Substitutions in an antibody Fv against CspA

The target is cold shock-like protein CspA from the Rickettsiales endosymbiont of Stachyamoeba lipophora: MLQGKIKWFNYNKGYGFVQPDNGDKDVFVHISALEKAGINVNDGDLVSYELSTQKGRTSAVNLKKLD

The starting Fv, with each chain numbered sequentially: VH: QVQLQESGPGLVKPSETLSLTCTVSGGSSSDDIIEWGWIRQPPGKGLEWIGSIVYGRPPLYNPSLKSRVTISVDTSKNQFSLKMNSMTAADTAVYYCARILISLDSDGVYRPKEYFDYWGQGTLVTVSS VL: QSALTQPPSVSGAPGQRVAISCTGSSANIGAGNYVHWYQQLPRTAPKLLIYGNSNRPSGVPDRFSGSQSGTSASLVITGLQPEDEADYFCQSLDNSTYGYVFGTGTKVTVL

Predicted structure:
Amino acid sequence: MLQGKIKWFNYNKGYGFVQPDNGDKDVFVHISALEKAGINVNDGDLVSYELSTQKGRTSAVNLKKLD
Amino acid sequence: QVQLQESGPGLVKPSETLSLTCTVSGGSSSDDIIEWGWIRQPPGKGLEWIGSIVYGRPPLYNPSLKSRVTISVDTSKNQFSLKMNSMTAADTAVYYCARILISLDSDGVYRPKEYFDYWGQGTLVTVSS
Amino acid sequence: QSALTQPPSVSGAPGQRVAISCTGSSANIGAGNYVHWYQQLPRTAPKLLIYGNSNRPSGVPDRFSGSQSGTSASLVITGLQPEDEADYFCQSLDNSTYGYVFGTGTKVTVL
């Protein structure tokens, strides 16, 4: 389980980024991952997530908001 | 081989509303996020992004124009449209529609490339009494 | 209504090298956002020339190259040809609006 914060998310474009707690590169998140998790996010929200790599493209999936 | 074609009036009176439609044809199988945009270019001058839309999401507008602009999509006709209220002589320009790709190509950086990969021919809109 | 700054014109003889600068701010190029370039031949629509700082789409000759450093980007044309006479515009994402800013444009003249 990875943890980070929502760096920003733009609902008009349907994507944003998570800033990992461990200092790794920011991770792309598509709005479909938020919809599947049933959550809405604001910049700075703490989240747990998993990495998914498809066609050489890595994104955050299985997101949950943290307190 | 995506093709875009603008249509609408070439002449608009001051204070009236410009209404343009962009018809999209050709295939576009892509894993990228696709955005549809409007750009204008006053004669002899540079390019200005007016606004854009990802299907199913609210439009995004240039803040300097936001109060007068509405962009919408009609997927049944493969079209998206621009309405711009309260036109003035300063709005005389060639208006382009375009496809924008939001592409996250693998290059070791988690950051999308956002660029205009197909453009329409453009349509001159003159604002004159 | 900020724009990326480009020189108004550059010129060179056939076969020479020209470079076009594109300078932005901390809200766009300086934030690490990619720079893209468009060629606009006279009385035509812009056409994608370079994307993602340095990538050429299919059909663009390798005499066109792009780079980015700091708040600036550069388009270089080597082996200048008469058909390269056009206007060139850079573009990037602007973080203050989440929208797009274009450069002021550069006319390339082939002498």

Nothing here is measured; all structures and effects on binding are computed predictions.

The first design combines heavy P59->Y + heavy I102->W + heavy E114->L + light Y100->W, and is predicted to bind far more weakly than the start. Originally, heavy P59 makes a backbone hydrogen bond to target N12 and heavy I102 rests against target K13 and Y15. Heavy E114 forms a salt bridge with that lysine, and light Y100 hydrogen-bonds to it. Leucine cannot pair with the charge, but the variant has no reliable pose, so no single substitution can be blamed.

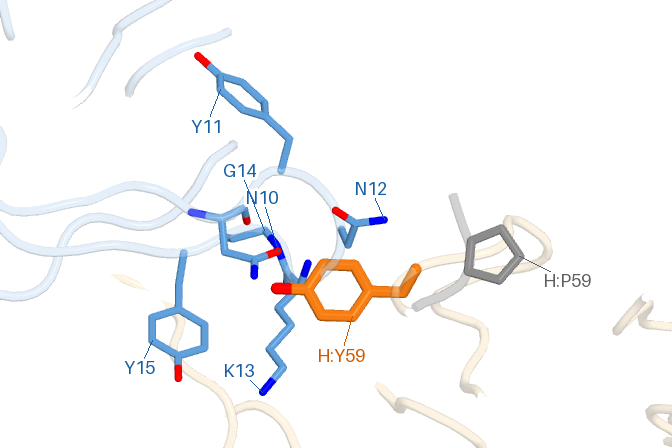
Heavy P59->Y near target N12 and K13, with the old side chain gray, the new one orange and target residues blue. Throughout, dashed lines are the polar contacts of just the one model drawn; the discussion ignores those that don't recur across predictions.

Light L93->Y, placed in the starting design, shifts predicted binding sharply for the worse. The leucine only grazes target K13, and with tyrosine the complex cannot be placed confidently. The ring may be too bulky, though the contacts do not show why.

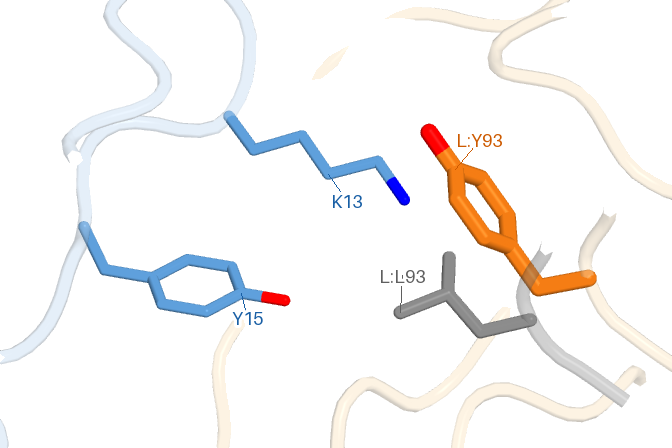
Light L93->Y with target K13 and Y15.

Heavy I102->M is computed to stabilize binding, and becomes the best design so far. Isoleucine touches target K13 and Y15, whereas methionine lies across target Y15, F17 and F28. Its flexible, unbranched chain probably fits these rings better. The pose shifts too: heavy I33 reaches target F28 and heavy E35 pairs with target K13, while the salt bridges from heavy D31 to target K55 and heavy D32 to target R57 disappear.

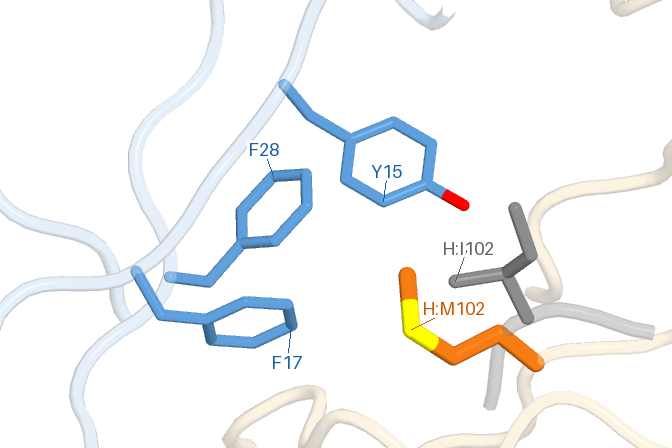
Heavy I102->M with target Y15, F17 and F28.

With heavy Y110->H, the model binds less strongly than the best design so far. The tyrosine sits against target F28 and R57, hydrogen-bonding to the latter; histidine merely brushes target F17, K25 and D26. The pose moves, and the backbone hydrogen bond from heavy G108 to target T58 is lost. The larger ring seems to help seat heavy CDR3.

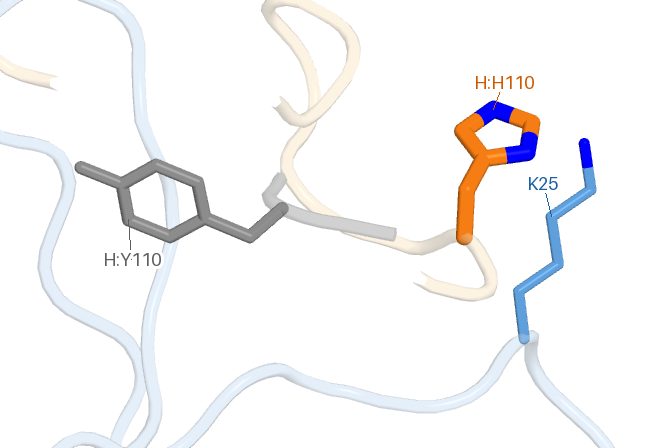
Heavy Y110->H with target K25.

Light Y98->N moves predicted binding strongly in the unfavorable direction. In the current pose, the tyrosine lies against target W8, N10 and D43, and hydrogen-bonds to D43 and, through backbone, to target K13. Asparagine keeps only a faint contact with target N10. It can form hydrogen bonds, but is presumably too short to span this site.

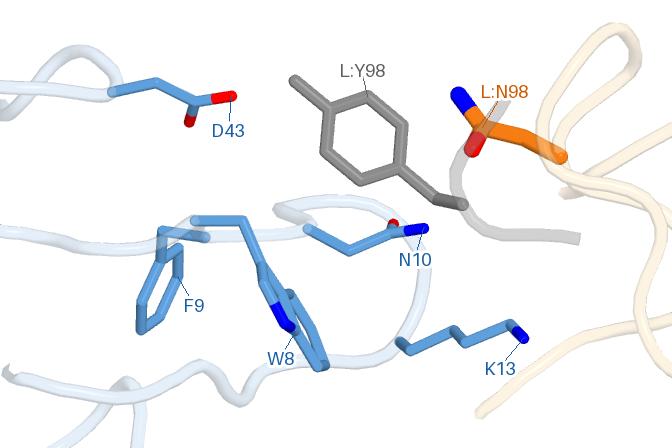
Light Y98->N with target W8, N10, K13 and D43.

Heavy R111->M is destabilizing in the prediction. The arginine sits close to the like charge of target K25, but also packs against target K25 and D26 and hydrogen-bonds to the D26 backbone. Methionine gives these up and scarcely reaches target F17. Heavy D105 and D107 now pair with target K25, apparently without making up the loss.

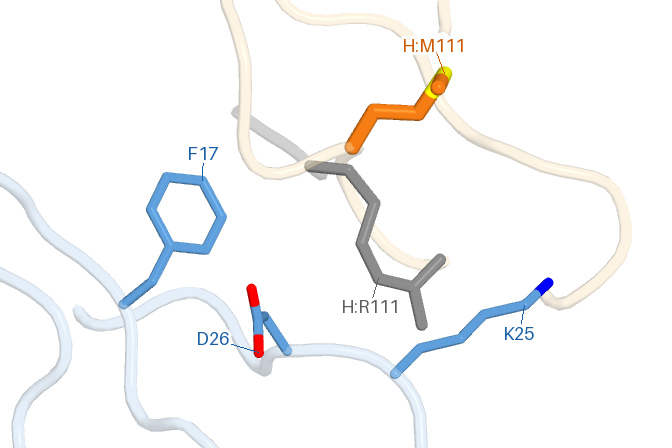
Heavy R111->M with target F17, K25 and D26.

The design with heavy D31->E + heavy I33->S + heavy P59->I + heavy Y110->M is expected to bind much less strongly, and has no dependable pose. Beforehand, heavy D31 pairs with target R57, heavy P59 bonds through backbone to target N12, and heavy I33 and Y110 both touch target F28. Less cover for the target's aromatic rings is a plausible cause, but the effects cannot be separated.

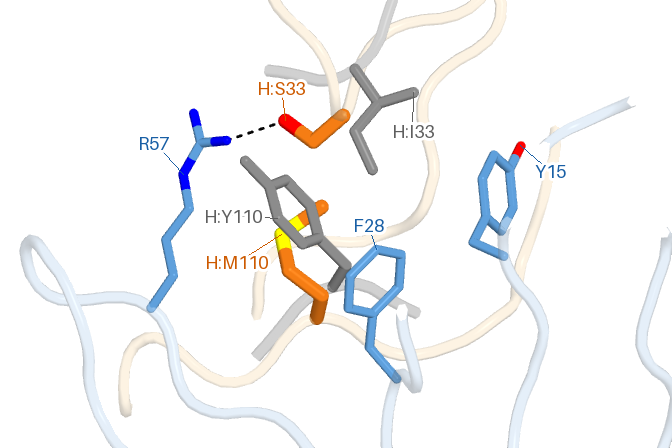
Heavy Y110->M + heavy I33->S with target Y15, F28 and R57.

Light N33->V shifts computed binding unfavorably. Asparagine only skims target K7, and valine makes no lasting contact. Light Y98 also stops packing against target D43, so the cost may be indirect, through the arrangement of the light-chain loops.

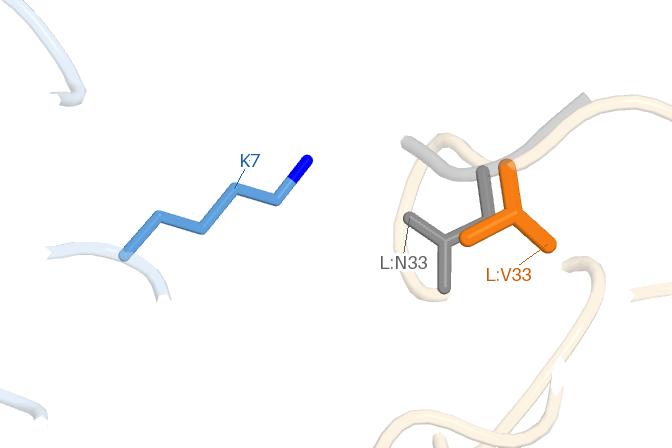
Light N33->V with target K7.

Heavy V109->Y is predicted to be stabilizing and is carried forward. Valine touches only target T58; tyrosine keeps that contact and reaches target K25, plausibly because a broad ring can rest along the lysine's aliphatic stem. Heavy Y110 adds a contact with target F17. Heavy R111 loses its hold on target K25 and D26, so that hold appears replaceable.

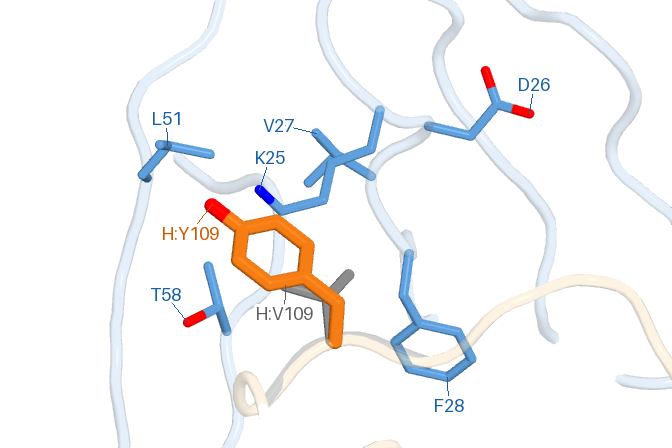
Heavy V109->Y with target K25, F28 and T58.

For heavy R57->E + heavy G108->T + heavy Y110->K + light Y98->I, predicted binding is far weaker than for the best design so far. The original residues hold widely separated sites: heavy R57 bonds to the target Y11 backbone, heavy G108 bonds to target T58, heavy Y110 covers target F17, F28 and R57, and light Y98 spans target W8 to D43. No trustworthy pose remains to show which change matters most.

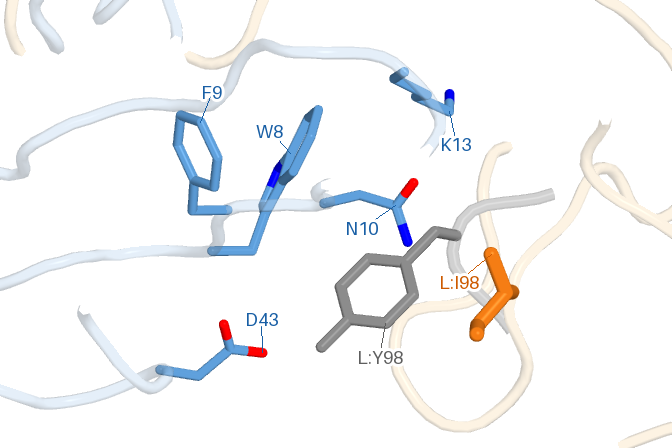
Light Y98->I with target W8, N10 and D43.

Heavy M102->W shifts modelled binding heavily for the worse. Tryptophan still meets target Y15 and F17, even adding a hydrogen bond to Y15, but misses target F28. Heavy Y109 also lets go of target K25. Since isoleucine misses F28 too, this site seems to reward flexible reach more than bulk.

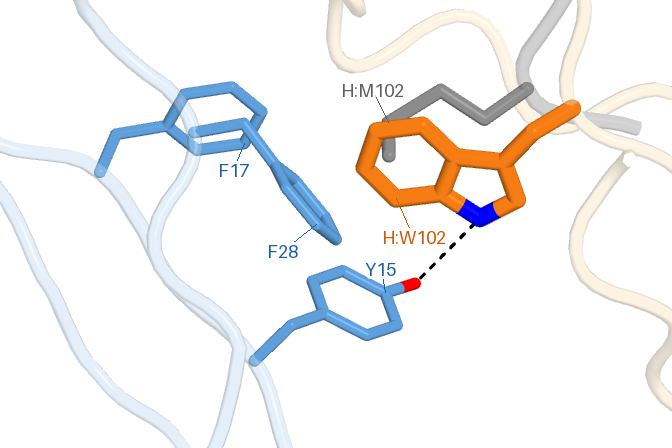
Heavy M102->W with target Y15, F17 and F28.

Heavy D31->G + heavy P58->L + heavy L60->I + light Y98->R is computed to be stabilizing, and becomes the best design so far. Glycine gives up the salt bridge to target R57. Heavy L58 keeps proline's contact with target N12 and adds a backbone-to-backbone hydrogen bond, perhaps helped by the amide hydrogen that proline lacks. Heavy I60 adds target N12 to the existing K13 contact. Light R98, long enough to reach where asparagine could not, trades tyrosine's contacts for a salt bridge with target D43 and a hydrogen bond to the target F9 backbone. The credit belongs to the set.

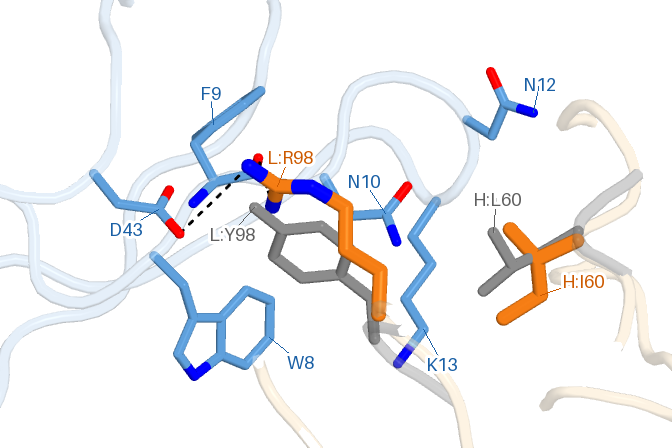
Light Y98->R + heavy L60->I with target F9, N12, K13 and D43.

The heavy G108->E design is predicted to bind much more weakly. Glycine's backbone hydrogen bond to target T58 goes, and glutamate finds no steady partner. The pose shifts, and heavy R57 loses contacts with target N12, K13 and G14, although it now packs against N12. The loop may need glycine's small size or backbone freedom to approach the target strand.

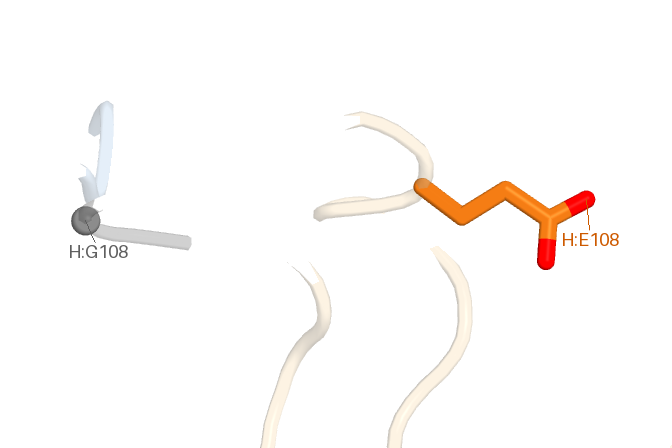
Heavy G108->E, with no target residue near enough to be drawn.

Heavy R57->H + heavy L58->M + heavy G108->T + heavy Y110->L causes a large unfavorable shift in predicted binding. Arginine bonds to the backbone of target Y11 and N12 and leans on target K13, G14 and I31; histidine touches only N12. Heavy M58 still meets target N12 but without the backbone bond. Heavy T108 likewise loses the bond to target T58, and heavy L110 leaves target F17, F28 and R57. The pose moves, and the individual costs are unknown.

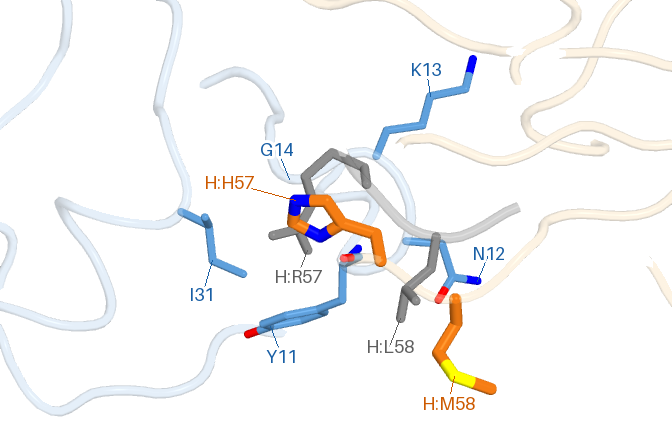
Heavy R57->H + heavy L58->M with target Y11, N12, K13, G14 and I31.

Heavy V54->L is strongly destabilizing in the model. Both side chains rest on target K13, but with leucine, heavy R57 loses target G14, heavy I60 loses target K13 and heavy P112 loses target W8. The longer side chain may push its neighbors away, though these changes only partly explain so large an effect.

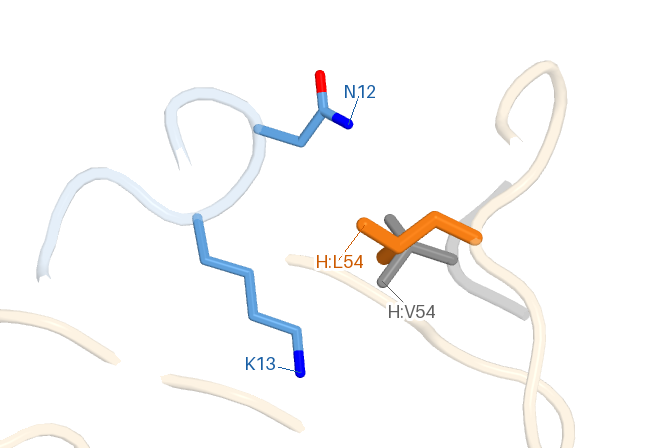
Heavy V54->L with target N12 and K13.

The best design overall carries heavy D31->G + heavy P58->L + heavy L60->I + heavy I102->M + heavy V109->Y + light Y98->R. It has a confidently modelled interface and is predicted to bind far better than the start.

Its sequence is: VH: QVQLQESGPGLVKPSETLSLTCTVSGGSSSGDIIEWGWIRQPPGKGLEWIGSIVYGRLPIYNPSLKSRVTISVDTSKNQFSLKMNSMTAADTAVYYCARILMSLDSDGYYRPKEYFDYWGQGTLVTVSS VL: QSALTQPPSVSGAPGQRVAISCTGSSANIGAGNYVHWYQQLPRTAPKLLIYGNSNRPSGVPDRFSGSQSGTSASLVITGLQPEDEADYFCQSLDNSTRGYVFGTGTKVTVL

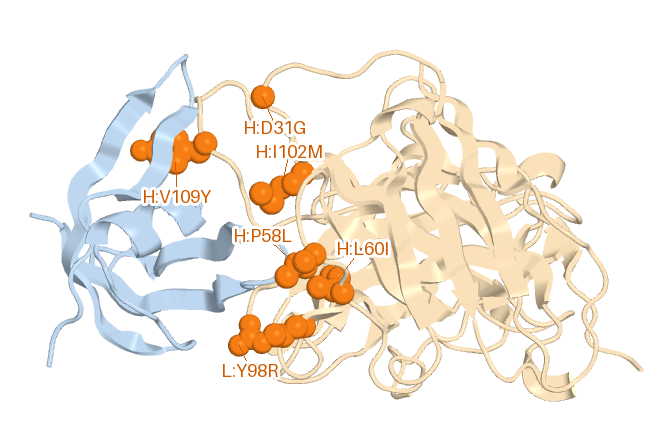
The final complex, with the target pale blue, the Fv pale orange and side chains that differ from the start as orange spheres.

The predictions favor a binder that covers the aromatic patch of target Y15, F17 and F28, using flexible methionine at heavy 102 and tyrosine at heavy 110, with heavy I33 and P112 alongside. Beside this patch, they favor glycine at heavy 108 for backbone pairing with target T58, and tyrosine at heavy 109 to reach target K25.

In the best model, the loop from target Y11 to K13 is held by backbone hydrogen bonds from heavy R57, L58 and P59, and by compact valine at heavy 54. Heavy E114 and light Y100 meet target K13, although neither is tested alone. Light 98 appears to need a long side chain with a polar tip, tyrosine or arginine, to reach target D43.

The predictions argue against extra bulk at heavy 54, heavy 102 and light 93, against shorter side chains at heavy 110 and light 98, and against replacing heavy G108. They also disfavor methionine at heavy 111 and valine at light 33.